Side-chain swaps in a minibinder against a fungal barrel protein

The target was a stress-response A/B barrel domain-containing protein from Ascomycota.

Target sequence: MTIVHIVLFEFKPTVGHEVVQDVCKRMLALRQNCIHPTTKQPYILESTGGRDHSPEGHQVGGFTHGFVSHFATEEDRRYYLEEDPAHQAFVKSLEGVIEHVRVVDYTPGVY

Starting binder sequence: SMIDKGNFSEPVKAVLYTLENIQEMILRMAEGILPPSEATFKRIRRAERIKMKLFNKLSKKEKKKAMKMMKKMMKMFMKKMKKIMKKKAAQQ

Computed backbone of the complex, before any changes:
């Protein structure tokens, strides 16, 4: 079963639109840039993201952008979170730019 | 953008980006992209406080440059708002 990895970002209010666009592009580029050390291949299966336009007003927490990524296995997610140098560099680059992050991971059908 | 292409110090840019983000949140609500929500109003109020605090820390020279650009940004914001309201009226 795949693992669905959901990340919500709130950008600091002092951050300009061009920086927001750049962060979003680099977040999506992790699919190409995160390479598994064993297979030497990309291991993130699918990634999408965008700016919130939900009409119901459930914006508690102030998050403005959402991203969804997919992993085939828990080991791929573990490598991503704990070891992947492209991911580590991306996370470090968020210093001073991101106000809050919210993460939700689920296995489809597991409640 | 005009802010990125302008010859502004980083402290001035922070003020101007904050104003731009406030205006964008308001325009998105006016366009119907987002409903008015307490979460969005809270973000706007916080951003306004940050903008005021950052502006007050600017040098005299920086305040003059920021004021000039903010007046231009407000004029553009009002023009965009008028266009949105005209579009909504035509759809009714």
């Amino acid at each position: 079963m795949t693992i669905v990895h959901i990340v919500l970002f709130e950008f600091k209010p002092t951050v300009g639109h061009e920086v927001v666009q750049d962060v979003c592009k680099r977040m999506l580029a992790l699919r190409q840039n995160c390479i598994h050390p064993t297979t030497k291949q990309p291991y993130i299966l699918e990634s999408t993201g965008g700016r919130d336009h939900s009409p119901e007003g459930h914006q508690v927490g102030g998050f403005t952008h959402g991203f969804v990524s997919h992993f085939a296995t828990e080991e791929d997610r573990r490598y991503y979170l704990e070891e992947d140098p492209a991911h580590q560099a991306f996370v470090k680059s968020l210093e001073g730019v991101i106000e809050h992050v919210r993460v939700v991971d689920y296995t489809p059908g597991v409640y | 953008s005009m802010i990125d292409k302008g010859n502004f110090s980083e402290p001035v840019k922070a003020v101007l980006y904050t104003l731009e983000n406030i205006q964008e949140m308001i325009l998105r609500m006016a366009e119907g992209i987002l409903p008015p929500s307490e979460a969005t109003f809270k973000r706007i109020r916080r951003a306004e406080r940050i903008k005021m605090k950052l502006f007050n820390k600017l040098s005299k020279k920086e305040k003059k440059k920021a004021m000039k650009m903010m007046k231009k940004m407000m004029k553009m914001f009002m023009k965009k708002m008028k266009k949105i309201m005209k579009k909504k009226a035509a759809q009714q």

All structures and shifts in binding described here came from computation, not experiment.

The first variant changed the binder's alanine 14 to leucine and leucine 34 to glutamine, and was more likely to bind, by the model. Leu14, in the first helix, only grazed target Thr14. The binder shifted, loop residue 34 left target His53, and the backbones of binder Ile33 and Gln34 hydrogen-bonded with those of target Pro55 and Glu56. Binder Arg28 also gained a salt bridge to target Asp52. These links may explain the gain, and this variant became the reference.

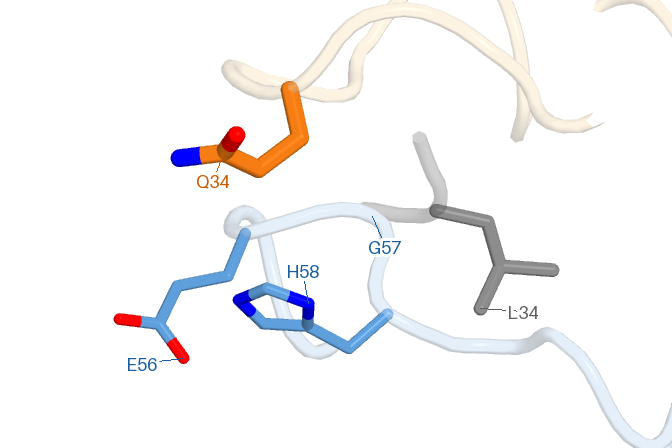
Leucine 34 to glutamine near target Glu56, Gly57 and His58, with the old binder overlaid on the new pose (old side chain gray, new orange, target blue). These views use one predicted model apiece and draw its polar contacts as dashes; only those that persist from model to model count as bonds in the text.

Swapping glutamate 24 to tyrosine and isoleucine 50 to threonine was expected to hurt badly. Tyr24 lay against target His17 and Arg51 but lacked the charge for glutamate's salt bridge to that arginine. Thr50, in the second helix, met target Pro13. The binder moved and lost its bridge to target Asp52 too.

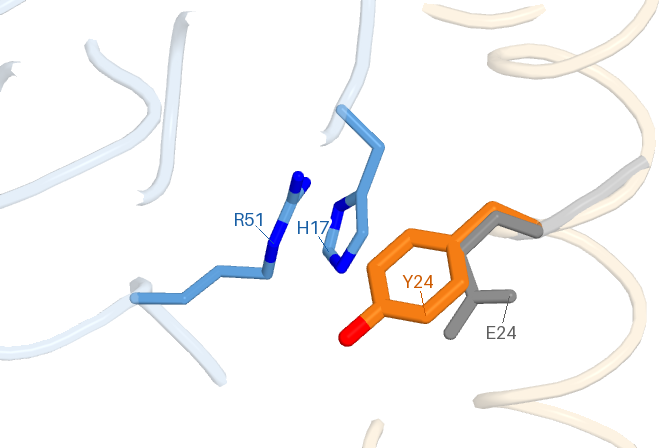
Glutamate 24 to tyrosine near target His17 and Arg51, with the old binder overlaid on the new pose.

Tyrosine 17 to valine with leucine 54 to methionine was inferior by the score. The tyrosine had rested on target Val15 and Gly16, which the shorter valine hardly reached. Closer contact between Met54 and target Thr14 apparently did not compensate.

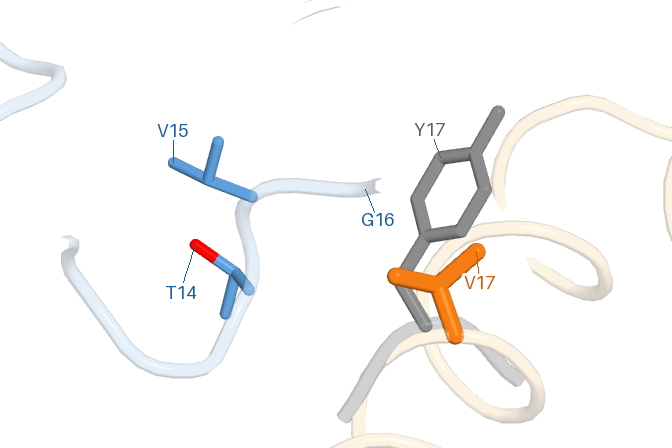
Tyrosine 17 to valine beside target Thr14, Val15 and Gly16.

By the model, changing leucine 14 to serine and glutamate 31 to isoleucine made binding less likely. Ser14 settled against target Thr14, while position 31 had no lasting contact in either form. The cost may have come from a shift that broke the bridge to target Asp52 and the backbone bond to target Pro55.

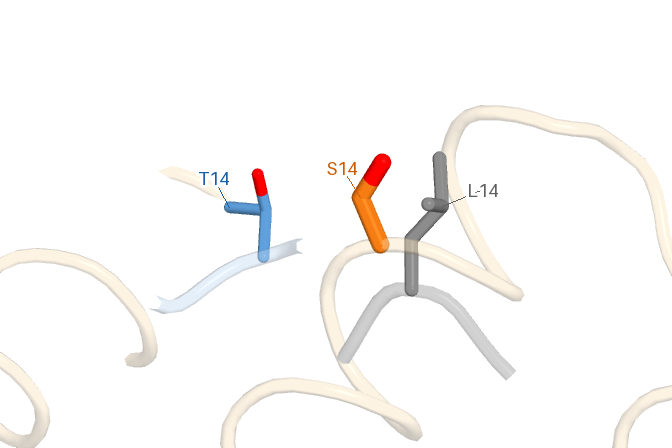
Leucine 14 to serine beside target Thr14.

Next came aspartate 4 to arginine and isoleucine 50 to glutamine, far inferior by the score. In a binder loop, Arg4 turned a like-charge pairing with target Glu18 into a salt bridge, and Gln50 leaned on target Thr14. These seemingly favorable contacts did not explain the result.

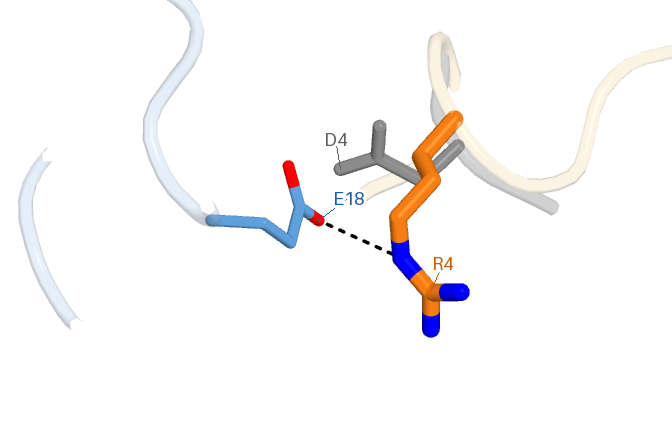
Aspartate 4 to arginine beside target Glu18.

With asparagine 21 to leucine and arginine 28 to methionine, the design was much less likely to bind, by the model. No reliable placement emerged. In the reference, Asn21 hydrogen-bonded to the backbone of target Pro13 and Val15, and Arg28 paired with target Asp52. Neither hydrophobic replacement could supply such polar links.

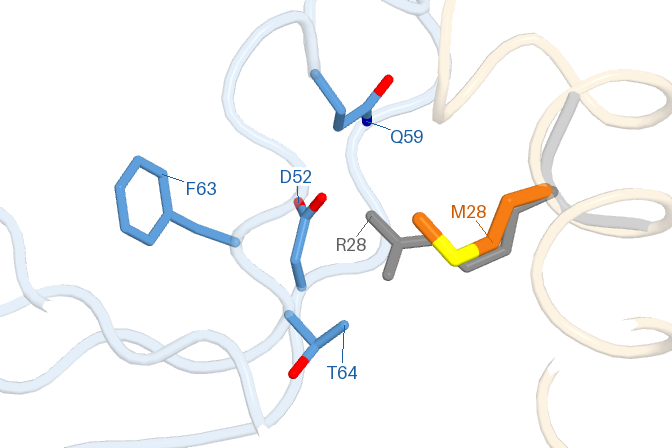
Arginine 28 to methionine, overlaid on the earlier pose near target Asp52, Gln59, Phe63 and Thr64.

Glutamine 34 to phenylalanine plus arginine 43 to leucine was expected to hurt greatly. The binder loop lost its backbone bonds to target Pro55 and Glu56, and the bridge to target Asp52 disappeared. In the second helix, Leu43 still touched target Gly62 but could not reproduce arginine's hydrogen bond to the backbone of target Val60.

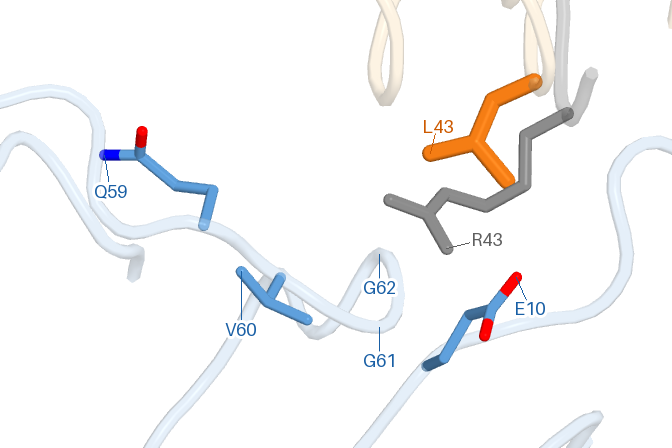
Arginine 43 to leucine near target Glu10 and Gln59 through Gly62.

A variant carrying threonine 18 to tryptophan and glutamate 24 to tyrosine was far inferior by the score. Its position on the target was uncertain. Thr18 had sat against target Pro13, where tryptophan may have been too bulky, but the accompanying swap also removed the charge that paired with target Arg51.

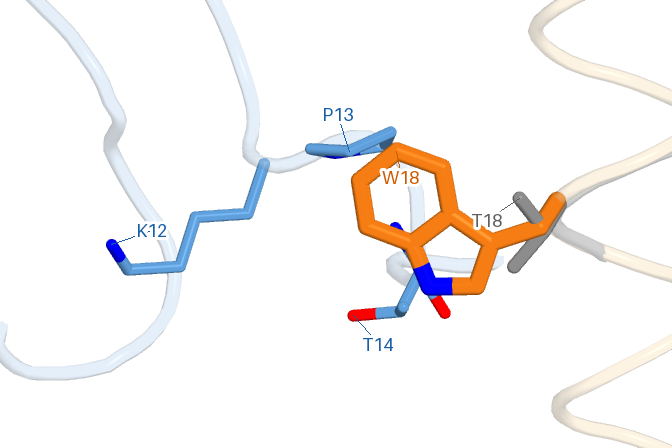
Threonine 18 to tryptophan, overlaid on the earlier pose near target Lys12, Pro13 and Thr14.

Changing asparagine 21 to serine and serine 37 to alanine was expected to hurt. Ser21 kept the hydrogen bond to target Pro13 but not to Val15, suggesting that a short hydroxyl could not span both backbone sites. Loop position 37 stayed marginal, while the binder shifted and gave up its bridge to target Asp52.

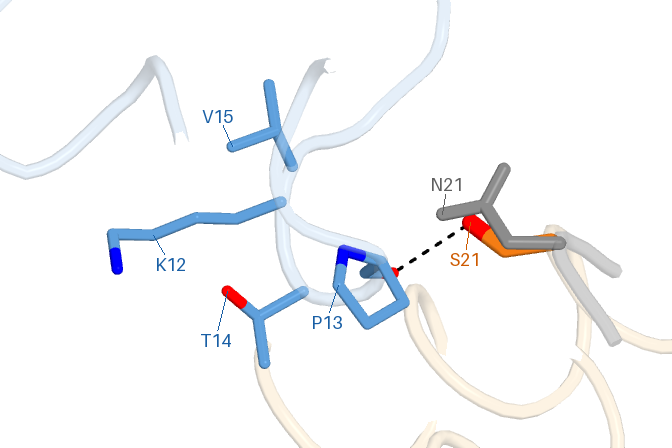
Asparagine 21 to serine beside target Lys12 through Val15.

Leucine 19 to asparagine together with glycine 32 to alanine was superior by the score. Position 19 had no persistent contact before or after, and Ala32 only brushed the target. However, binder Met25 and Arg28 now met target Gly61 and Val60, respectively, and binder Ile33 added a backbone bond to target Glu56. Alanine, being less flexible than glycine, may have steadied the loop, though neither swap was tested alone. Both were carried into the new reference.

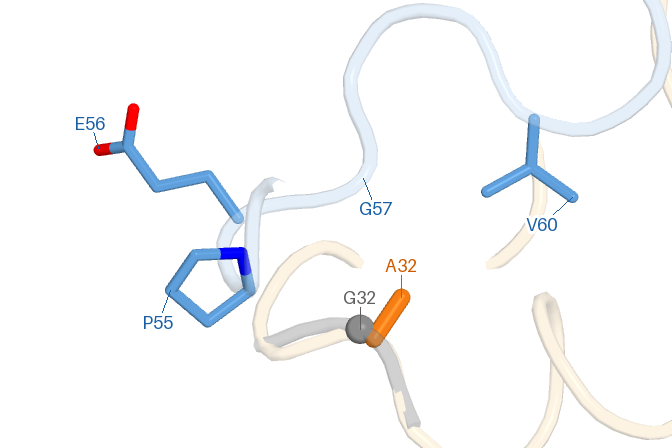
Glycine 32 to alanine near target Pro55, Glu56, Gly57 and Val60.

Against this reference, threonine 40 to valine with arginine 43 to glutamine was less likely to bind, by the model. Valine, similar in shape but lacking a hydroxyl, touched target Val60 without threonine's hydrogen bond to its backbone. Gln43 bonded to target Glu10 instead of the backbone of target Gly61.

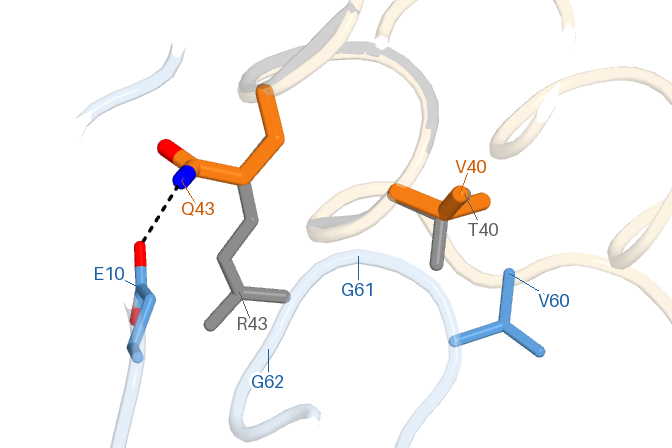
Arginine 43 to glutamine and threonine 40 to valine near target Glu10, Val60, Gly61 and Gly62.

Arginine 28 to tyrosine and arginine 43 to lysine gave a variant inferior by the score. Tyr28 traded links to target Asp52 and Ser54 for a hydrogen bond to target Gln59. Lys43 paired with target Glu10 but lost the bond to target Gly61, hinting that positive charge alone was insufficient there.

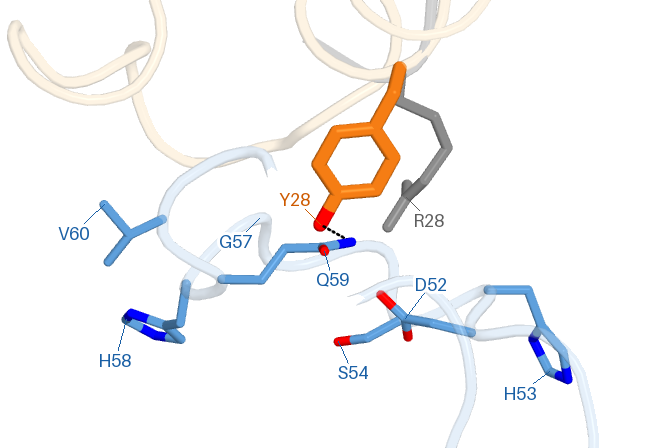
Arginine 28 to tyrosine near target Asp52, Ser54, Gly57 and Gln59.

The pairing of methionine 29 to tryptophan with glutamine 34 to leucine was expected to hurt. Position 29 still only skimmed target Val60, and Leu34 preserved glutamine's contacts with target Glu56 and His58. The contacts explained little, although binder Ile33 lost its backbone bond to target Glu56.

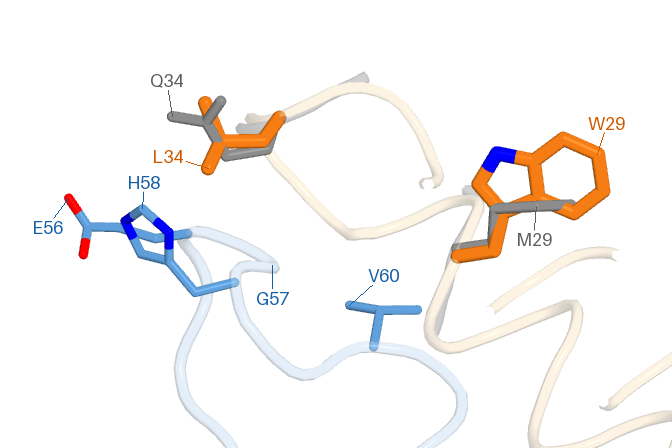
Glutamine 34 to leucine and methionine 29 to tryptophan near target Glu56, Gly57, His58 and Val60.

After threonine 18 to phenylalanine and isoleucine 33 to leucine, binding was far less likely, by the model. The complex was too uncertain to read contacts from. A ring at position 18 may again have crowded target Pro13, though altered packing against target Pro55 and Glu56 could also have mattered.

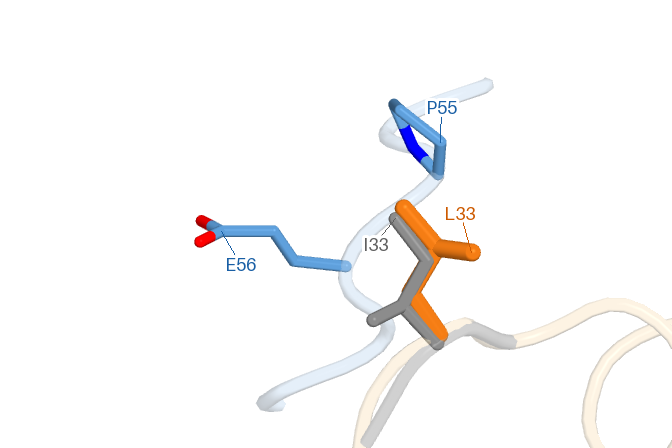
Isoleucine 33 to leucine, overlaid on the earlier pose beside target Pro55 and Glu56.

Aspartate 4 to tryptophan alongside asparagine 21 to glutamate was expected to hurt severely. Although the like charge near target Glu18 was gone, the binder found no dependable pose. Unlike asparagine, a charged glutamate side chain cannot donate hydrogen bonds, so it probably suited the backbone of target Pro13 and Val15 poorly.

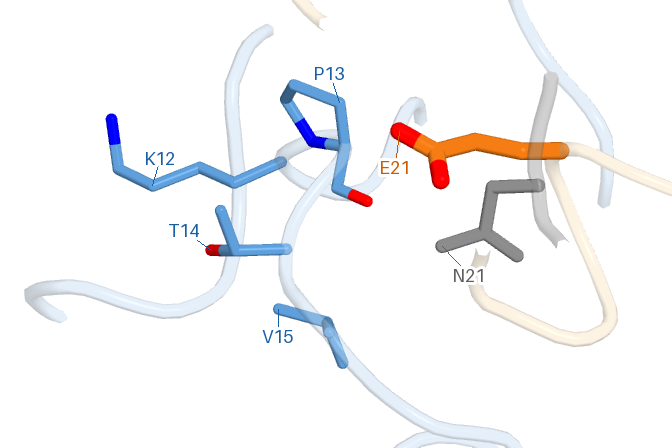
Asparagine 21 to glutamate, overlaid on the earlier pose near target Lys12 through Val15.

By the score, isoleucine 33 to phenylalanine with arginine 43 to histidine was greatly inferior. Phe33 kept the backbone bond to target Pro55 but not Glu56. His43 hydrogen-bonded to target Glu10 in place of Gly61, and binder Thr40 lost its bond to target Val60. New side-chain contacts seemed a poor exchange for these backbone links.

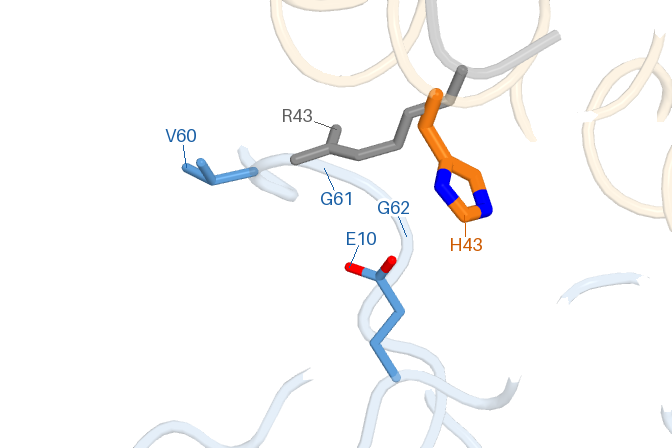
Arginine 43 to histidine near target Glu10, Val60, Gly61 and Gly62.

Alanine 32 to tryptophan with isoleucine 33 to valine left the design about as likely to bind, by the model. Trp32 lay across target Glu56, Gly57 and Gln59, while Val33 retained only the backbone bond to target Pro55. The added packing may have offset lost bonds to target Glu56 and Val60, and the reference stood.

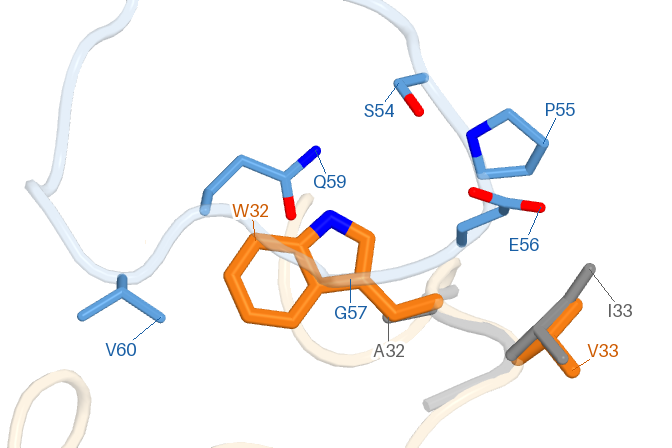
Alanine 32 to tryptophan and isoleucine 33 to valine near target Pro55, Glu56, Gly57 and Gln59.

The best design combined alanine 14 to leucine, leucine 19 to asparagine, glycine 32 to alanine and leucine 34 to glutamine. It was far superior to the start by the score, with a confidently predicted interface.

Final binder sequence: SMIDKGNFSEPVKLVLYTNENIQEMILRMAEAIQPPSEATFKRIRRAERIKMKLFNKLSKKEKKKAMKMMKKMMKMFMKKMKKIMKKKAAQQ

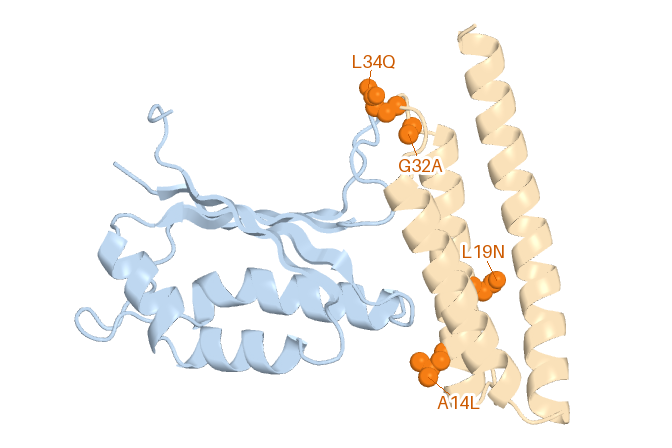
The final complex, with the target pale blue, the binder pale orange and side chains changed from the start as orange spheres.

Overall, the predictions favored a binder that hydrogen-bonded to the backbone of the target's loops, though paired swaps left each residue's role an inference. Facing target Pro13 through Gly16, they favored an aromatic Tyr17, a compact Thr18 and the amide of Asn21 on the binder. Along target Asp52 through Gly62, they favored binder Arg28 for its salt bridge, Met25 for packing, and Thr40 and Arg43 for bonds to the backbone. A binder loop of Ala32, Ile33 and Gln34 suited backbone pairing with target Pro55 and Glu56, while binder Arg46, never varied, bridged to target Glu99.

The predictions disfavored variants with bulky rings at binder position 18 or replacements of binder Asn21, Glu24, Arg28, Arg43 or Ile50. New polar contacts with target Glu10 or Glu18 never came with an improvement, whereas both improvements came with added backbone pairing between the binder's loop and the target's.